The target is homeodomain-only protein, a small protein with a helical homeodomain fold. Its site is a mostly helical surface that mixes acidic and hydrophobic side chains. The binder is an antibody Fv with a heavy chain (HC) and a light chain (LC), each numbered sequentially rather than by an antibody scheme. Every structure and outcome here is predicted, and none comes from measurement.

Target sequence: MSTETASGPTEDQVEILEYNFNKVNKHPDPTTLCLIAAEAGLSEEETQKWFKQRLAQWRRSEGLPSECRSVTD

Starting design: VH: EVQLVESGGGLVQPGRSLTLSCGASGFTDNSGRMHWVRQAPGKGLEWVSGIGRSGNGVGYADSVKGRFIISRDNAKNSLYLHMRSLTAEDTALYYCAKGDKKIGMLLFRLDYWGQGTLVTVSS VL: QSVLTQPPSVSAAPGQKVAISCSGSTSNIGLFDVSWYQQFPGTAPKLLLYDDDKRPSGIPDRFSGSKSGTSATLGITGLQTGDEAVYFCSTKVLFAVALLFGGGTKLTVL

The predicted pose of the binder on its target:
Amino acid sequence: MSTETASGPTEDQVEILEYNFNKVNKHPDPTTLCLIAAEAGLSEEETQKWFKQRLAQWRRSEGLPSECRSVTD
Amino acid sequence: EVQLVESGGGLVQPGRSLTLSCGASGFTDNSGRMHWVRQAPGKGLEWVSGIGRSGNGVGYADSVKGRFIISRDNAKNSLYLHMRSLTAEDTALYYCAKGDKKIGMLLFRLDYWGQGTLVTVSS
Amino acid sequence: QSVLTQPPSVSAAPGQKVAISCSGSTSNIGLFDVSWYQQFPGTAPKLLLYDDDKRPSGIPDRFSGSKSGTSATLGITGLQTGDEAVYFCSTKVLFAVALLFGGGTKLTVL
Repeated sequence: MSTETASGPTEDQVEILEYNFNKVNKHPDPTTLCLIAAEAGLSEEETQKWFKQRLAQWRRSEGLPSECRSVTD
Repeated sequence: EVQLVESGGGLVQPGRSLTLSCGASGFTDNSGRMHWVRQAPGKGLEWVSGIGRSGNGVGYADSVKGRFIISRDNAKNSLYLHMRSLTAEDTALYYCAKGDKKIGMLLFRLDYWGQGTLVTVSS
Repeated sequence: QSVLTQPPSVSAAPGQKVAISCSGSTSNIGLFDVSWYQQFPGTAPKLLLYDDDKRPSGIPDRFSGSKSGTSATLGITGLQTGDEAVYFCSTKVLFAVALLFGGGTKLTVL
């Protein structure tokens, strides 16, 4: 039986995050991020991490260039 | 074959509590959000509450916040609505409704509906 | 206050067409997909359209949907007496795990 044994958003929370990513904002500012985090029942930190990873995934799936910034990955 | 069957409705006095149940059958898994939607006699539809597959992602209409608690038991394929502090304004036919898939883009689509269970709140 | 506004009733003759409007705001219809539900007297609602304009299996193509800005429209062509029902629009609310329904539009075919 599969259970939620790792940290990170649950399947239900991911559904909420996905809806916001696709319909509201792919790169939310801090105020919007706070509202999305509250809706999903997650910390702002967890929510920001998820959006960063999801945006990178979306850019790859769209064939957009990986943005090589000289400082960070 | 897919079915949603509500039960637990009845006549109750104001201020009392009642628990509604909804049994789901014929679904291949427990995916999709489940919801309660009510309809007062001769009135339109009012969304009451919804809950995600894992028991998270819970929402309530303002009119029931703090009084109603939604829950689900995936082992029993059941959805519940625990209602307390009932008033005449809670009188309605209560429908159980469910989304078809676990796809996030379809979060608030209600693909399946039961036939409803009537709650009457009256002295 | 989150409200989806529909006309209370519309009517037309068999074979004609009607449009049923659903007016919302930038915090609901302006951002999120609209679903439509059909309810015959004494029965549960049934999903009629989803994702603004998509039909579930079994819904004929004379039912159509569209959305522009903060308004959505259900179009029905080739009206039949069996289309007499109440039609509800529905969508999500921004920043809340909450769903809205419009007040419903009663369609009369005569």

At the start, the second HC loop meets target Thr10, Glu11 and Asp12, with backbone hydrogen bonds to Asp12. Both chains pack around target Tyr19, while LC Phe95 rests on target Thr32, Leu35 and Ile36. Salt bridges join LC Asp33 to target Lys23 and LC Lys92 to target Glu39. Each step mutates the baseline, meaning the best design so far.

## Step 1: HC 54 and LC 32

What happens with methionine in place of HC Ser54 and tyrosine in place of LC Phe32?

Result: The variant is far less likely to bind, by the model, and the baseline stands. In the baseline, Ser54 makes a backbone hydrogen bond to target Asp12, and Phe32 lies against target Tyr19, Lys23 and Val24. Both mutations add bulk and could crowd these contacts, but the variant cannot be placed reliably, so the cause is uncertain.

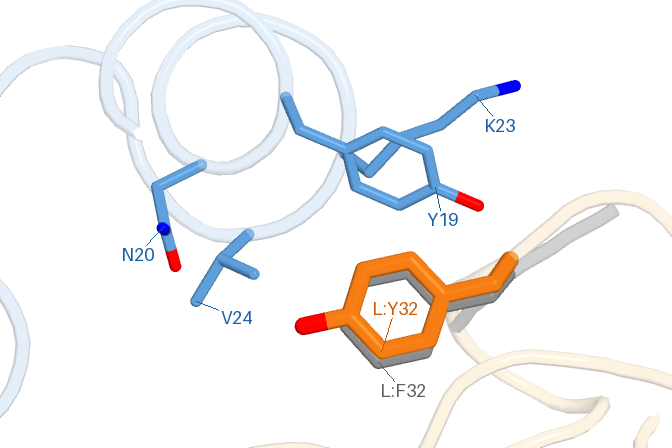
Tyrosine in place of LC Phe32 is overlaid on the baseline pose near target Tyr19, Lys23 and Val24, with the old side chain gray, the new one orange and target residues blue. Each close-up shows one of several predicted models, with close polar atoms joined by dashes; only those that persist from model to model count as bonds in the text.

## Step 2: HC 53 and LC 32

How does the design fare with tryptophan in place of HC Arg53 and valine in place of LC Phe32?

Result: The model makes binding far less likely, so neither is kept. Trp53 retains the backbone bond to target Asp12 but, being uncharged, loses the salt bridge to Glu11. The short Val32 only grazes target Tyr19 and no longer packs against Lys23 or Val24. HC Gly55 and Asn56 also lose their backbone bonds to Asp12. These losses appear to outweigh new packing between HC Leu107 and target Ile16.

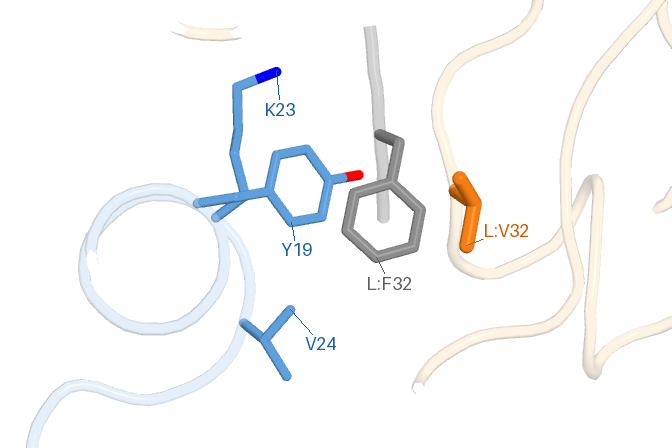
Valine in place of LC Phe32 is shown with target Tyr19, Lys23 and Val24.

## Step 3: HC 52 and HC 57

What follows from lysine in place of both HC Gly52 and HC Gly57?

Result: Binding becomes much less likely in the model, and the pair is dropped. Both glycines lightly touch target Asp12, and Gly57 also brushes Ile16. Lysine might seem a good partner for an acid, but this loop may need glycine's small size or backbone flexibility. No dependable structure emerges to check that idea.

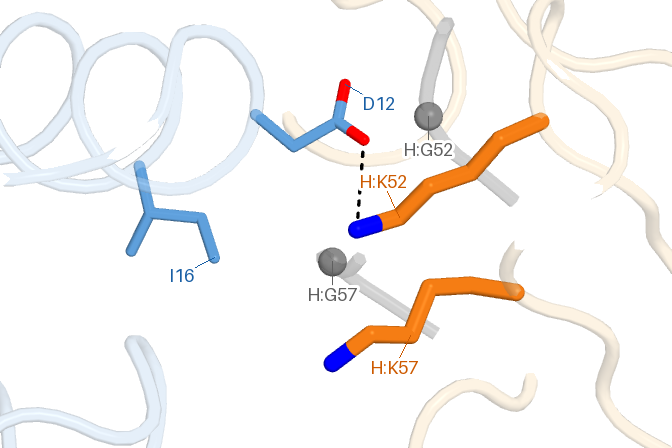
Lysines in place of HC Gly52 and Gly57 appear with target Asp12 and Ile16.

## Step 4: HC 102 and LC 95

What is the effect of tryptophan in place of HC Lys102 and tyrosine in place of LC Phe95?

Result: By the model, this design is less likely to bind, and the baseline stays. Position 102 has no lasting target contact in either form. Tyr95 keeps the packing against target Thr32, Leu35 and Ile36 and adds Val24. Meanwhile HC Leu107 loses its packing against target Glu15 and Tyr19, as HC Leu106 picks up Tyr19. The cost could lie in that rearrangement or in bringing a hydroxyl onto a largely hydrophobic patch.

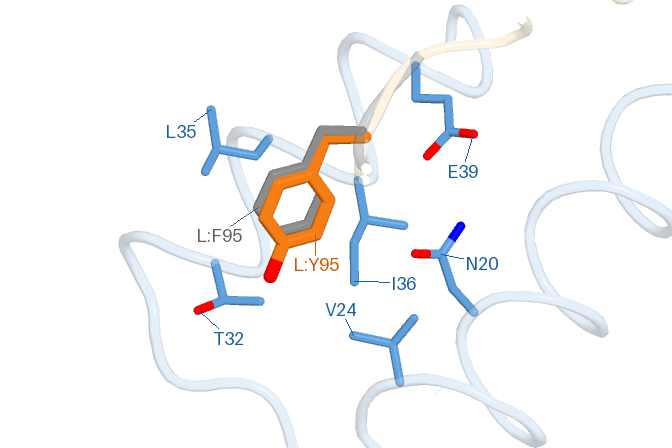
Tyrosine in place of LC Phe95 is drawn with target Val24, Thr32, Leu35 and Ile36.

## Step 5: HC 58 and HC 106

What comes of threonine in place of HC Val58 and tyrosine in place of HC Leu106?

Result: The variant is more likely to bind, by the model, and becomes the baseline with both mutations. Position 58 makes no consistent target contact before or after. Leu106 has none either, and Tyr106 only brushes target Glu15. These contacts do not explain the gain.

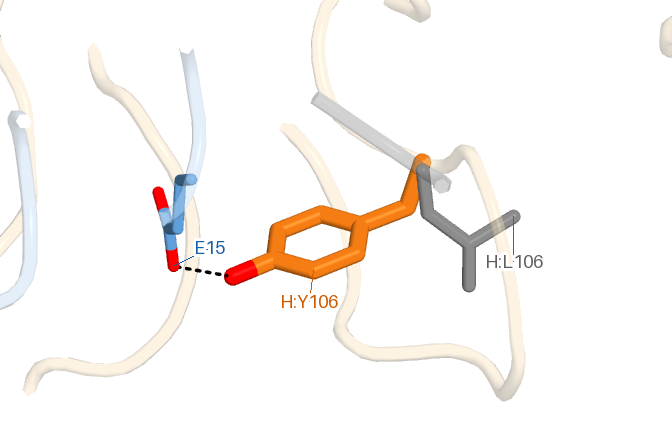
Tyrosine in place of HC Leu106 is shown beside target Glu15.

## Step 6: HC 53 and HC 105

How do histidine in place of HC Arg53 and leucine in place of HC Met105 compare with the baseline?

Result: The model finds binding about as likely as before, and neither is carried forward. Arg53 packs against target Glu11 and forms a salt bridge with it. His53 offers a hydrogen bond there instead and keeps the backbone bond to Asp12. Leu105 lies against target Tyr19, as Met105 does. Each replacement seems to do roughly its predecessor's job.

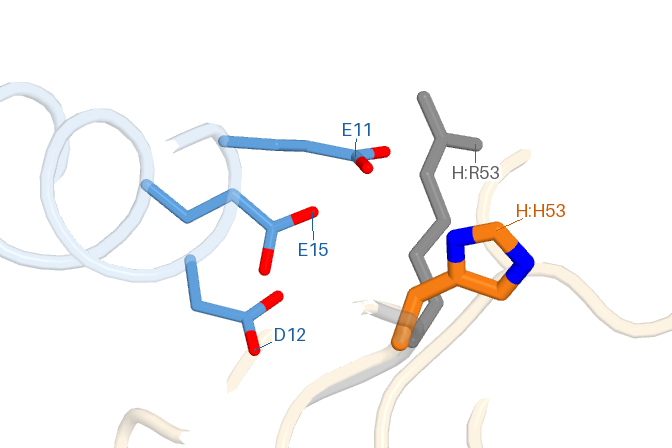
Histidine in place of HC Arg53 appears with target Glu11, Asp12 and Glu15.

## Step 7: HC 53 and HC 107

What if histidine in place of HC Arg53 comes with alanine in place of HC Leu107?

Result: The modelled likelihood of binding is about the same, so the baseline remains. His53 now keeps only the backbone bond to target Asp12. Where Leu107 packs against target Glu15 and Tyr19, alanine just reaches Tyr19. This suggests that neither the Glu11 salt bridge nor the bulk of Leu107 is essential in this background.

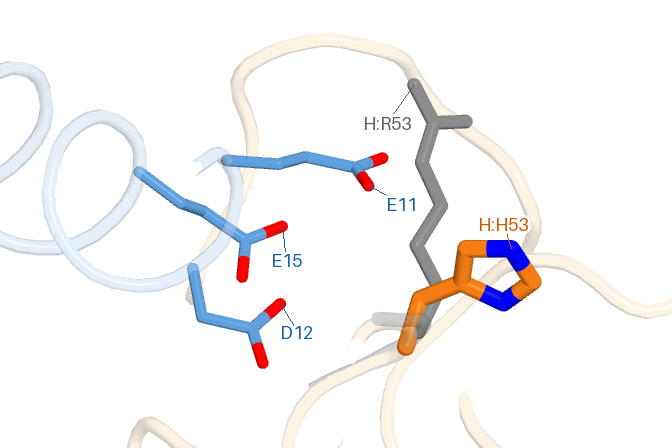
Target Glu11, Asp12 and Glu15 are drawn with histidine in place of HC Arg53.

## Step 8: HC 54 and HC 105

What happens with asparagine in place of HC Ser54 and leucine in place of HC Met105?

Result: Binding is less likely according to the model, and both are set aside. Asn54 preserves the backbone bond to target Asp12 and adds packing there, while Leu105 only skims the target Tyr19 that Met105 rests against. Crowding at Asp12 or looser packing at Tyr19 could be responsible. Leu105 is tolerated in step 6, which casts suspicion on Asn54 without isolating it.

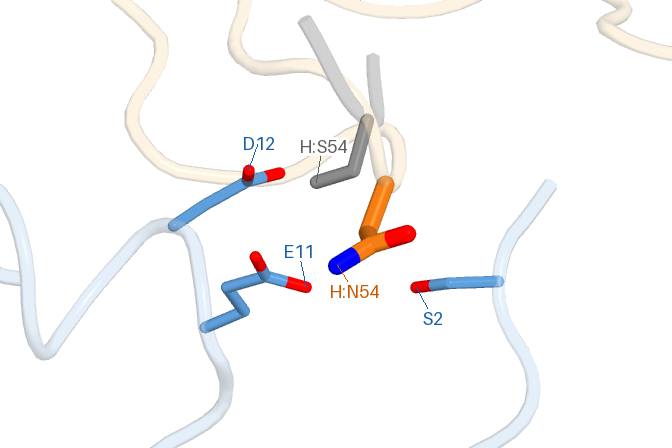
Asparagine in place of HC Ser54 is shown with target Ser2, Glu11 and Asp12.

## Step 9: HC 108 and LC 95

Where do tyrosine in place of HC Phe108 and methionine in place of LC Phe95 lead?

Result: The model rates this variant far less likely to bind, and it is discarded. In the baseline, Phe108 meets target Tyr19, and Phe95 covers target Thr32, Leu35 and Ile36. An added hydroxyl may fit the first site poorly, or a flexible chain may cover the second less well than a flat ring. The variant's own contacts cannot be predicted reliably.

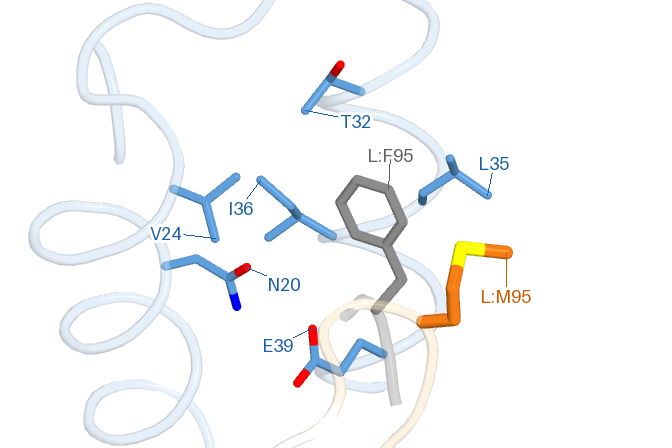
Methionine in place of LC Phe95 is overlaid on the baseline pose near target Thr32, Leu35 and Ile36.

## Step 10: HC 57 and LC 31

What is the effect of arginine in place of HC Gly57 and glutamine in place of LC Leu31?

Result: Predicted binding is far less likely, leaving the baseline unchanged. Gly57 lightly contacts target Asp12 and Ile16, and Leu31 brushes target Lys23. The variant has no trustworthy placement. As in step 3, a long, positive side chain at HC 57 may lack room, although a second mutation clouds both steps.

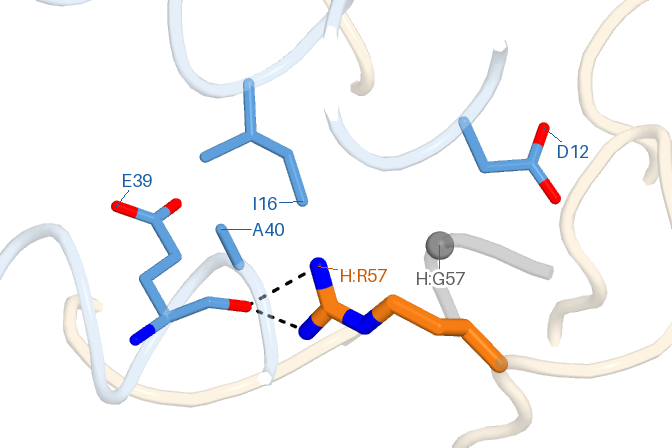
Arginine in place of HC Gly57 appears with target Asp12, Ile16, Glu39 and Ala40.

## Step 11: HC 33 and LC 96

How does the design fare with tryptophan in place of HC Arg33 and glutamine in place of LC Ala96?

Result: By the model, binding is more likely, and both mutations enter the baseline. Despite its complementary charge, Arg33 hardly touches target Glu15. Trp33 hydrogen bonds to Glu15 and packs against target Ile16, its ring offering both an NH donor and a hydrophobic face. HC Gly57 gains a backbone bond to target Asp12, while HC Asn56 loses packing there. Gln96, like alanine, merely grazes target Glu39. The contact changes center on the HC, but neither mutation is tested alone.

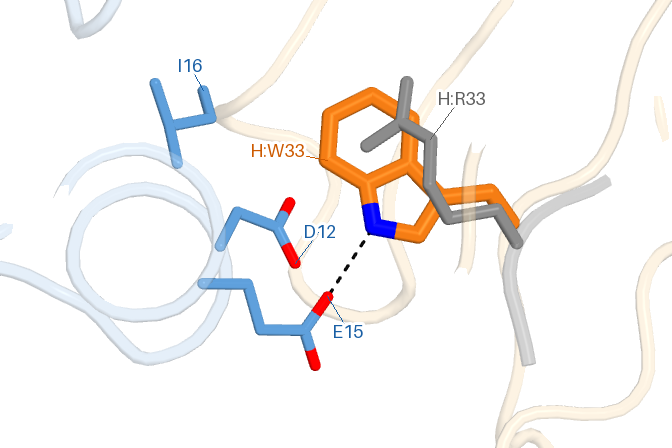
Tryptophan in place of HC Arg33 is drawn with target Asp12, Glu15 and Ile16.

## Step 12: HC 108 and LC 32

What follows from methionine in place of HC Phe108 and leucine in place of LC Phe32?

Result: This pair makes the design more likely to bind in the model, and both are carried forward. Met108 and Leu32 still pack against target Tyr19, so neither position appears to need a ring. Leu32 gives up packing against target Lys23 and Val24, but LC Phe95 now reaches Val24. HC Met105 loses its packing against Tyr19. Aliphatic side chains may settle better around that tyrosine, though the contacts alone do not account for the gain.

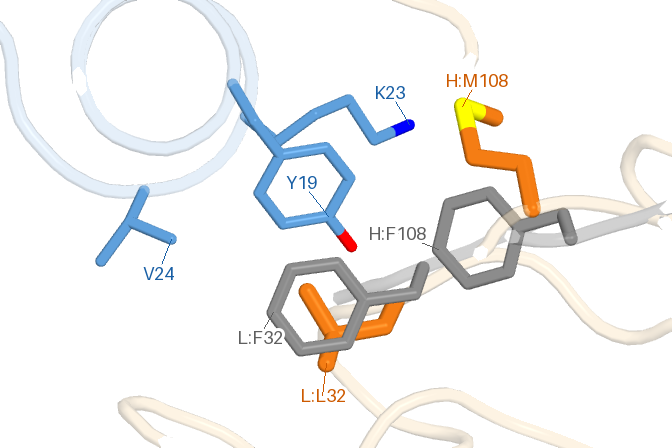
Leucine in place of LC Phe32 and methionine in place of HC Phe108 are shown with target Tyr19, Lys23 and Val24.

## Step 13: LC 31 and LC 95

What comes of phenylalanine in place of LC Leu31 and leucine in place of LC Phe95?

Result: The design is much less likely to bind, by the model, and is not kept. Position 31 only skims target Lys23 and Val24 in either form. Leu95 retains target Thr32, Leu35 and Ile36 but loses Val24. Elsewhere, HC Trp33 loses packing against target Asp12, and LC Val97 gains it against target Glu39. Leucine may be too small to span the patch, though Phe31 could share the blame.

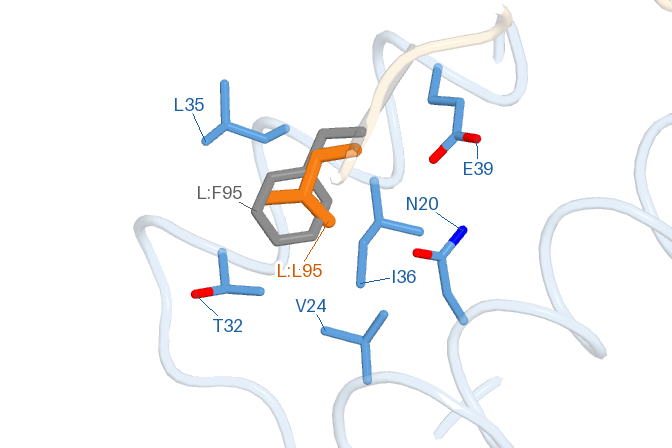
Leucine in place of LC Phe95 appears with target Val24, Thr32, Leu35 and Ile36.

## Step 14: LC 33 and LC 95

What happens with tyrosine in place of LC Asp33 and methionine in place of LC Phe95?

Result: The model judges binding far less likely, and the baseline holds. A neutral tyrosine cannot reproduce the salt bridge from Asp33 to target Lys23, and methionine removes the ring that spans target Val24, Thr32, Leu35 and Ile36. Either loss could matter, and there is no reliable complex to tell them apart.

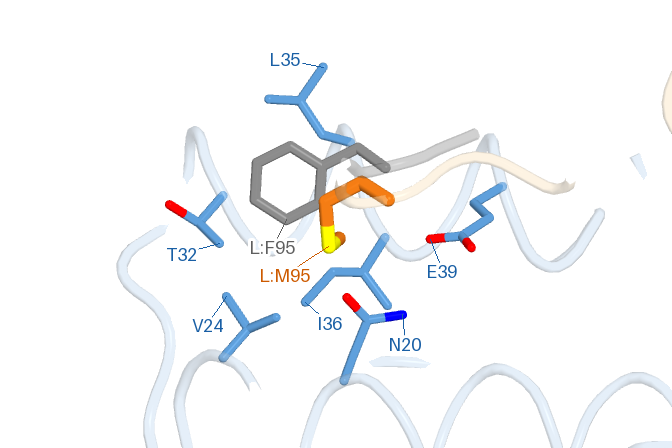
Methionine in place of LC Phe95 is laid onto the baseline pose beside target Val24, Thr32, Leu35 and Ile36.

## Step 15: HC 33 and LC 95

How do histidine in place of HC Trp33 and valine in place of LC Phe95 compare with the baseline?

Result: Binding is far less likely by the model, so neither is adopted. Trp33 packs against target Asp12 and Ile16 and hydrogen bonds to Glu15, while Phe95 covers target Val24, Thr32, Leu35 and Ile36. Both replacements are smaller and may leave those surfaces poorly covered, but the variant's position is too uncertain to confirm this.

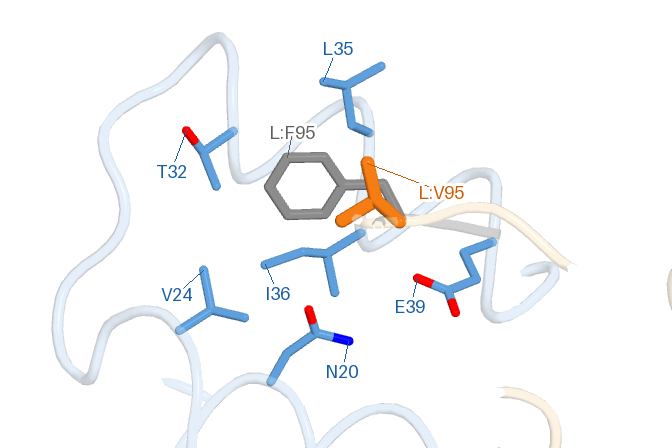
Valine in place of LC Phe95 is drawn with target Val24, Thr32, Leu35 and Ile36.

## What this target wants

The best design is the baseline from step 12, which the model finds far more likely to bind than the start. Its new residues are HC Trp33, Thr58, Tyr106 and Met108, and LC Leu32 and Gln96.

Final design: VH: EVQLVESGGGLVQPGRSLTLSCGASGFTDNSGWMHWVRQAPGKGLEWVSGIGRSGNGTGYADSVKGRFIISRDNAKNSLYLHMRSLTAEDTALYYCAKGDKKIGMYLMRLDYWGQGTLVTVSS VL: QSVLTQPPSVSAAPGQKVAISCSGSTSNIGLLDVSWYQQFPGTAPKLLLYDDDKRPSGIPDRFSGSKSGTSATLGITGLQTGDEAVYFCSTKVLFQVALLFGGGTKLTVL

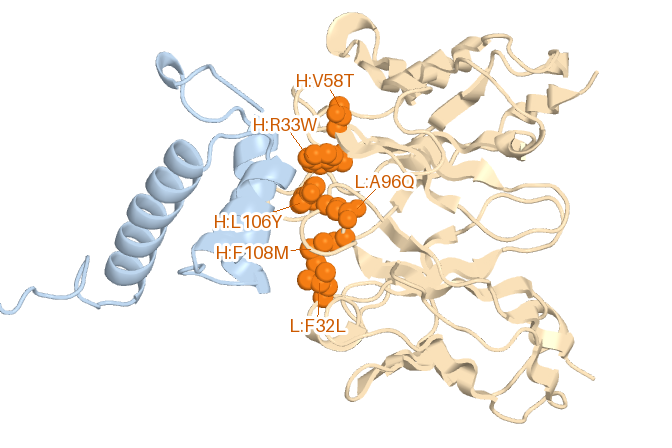
The whole final complex is shown with the target pale blue, the binder pale orange and the side chains that differ from the start as orange spheres.

Because the mutations come in pairs, preferences at single positions are inferences. Around target Asp12, the predictions favor backbone hydrogen bonds from HC 53 through 57, with small residues at HC 52, 54 and 57. HC 53 accepts arginine or histidine. Nearby, tryptophan at HC 33 suits the polar and hydrophobic pairing of target Glu15 and Ile16.

Around target Tyr19, they favor hydrophobic packing from methionine at HC 108 and leucine at LC 32. HC Tyr106, only lightly engaged when introduced, packs against target Glu15, Ile16, Tyr19 and Glu39 in the final complex and hydrogen bonds to Glu39. That complex also retains the salt bridges from LC Asp33 to target Lys23 and from LC Lys92 to target Glu39.

On target Val24, Thr32, Leu35 and Ile36, the predictions favor phenylalanine at LC 95, since every variant that replaces it fares worse. They also argue against tyrosine or valine at LC 32, and against long, positive side chains in place of HC Gly52 and Gly57, however acidic the neighboring target surface.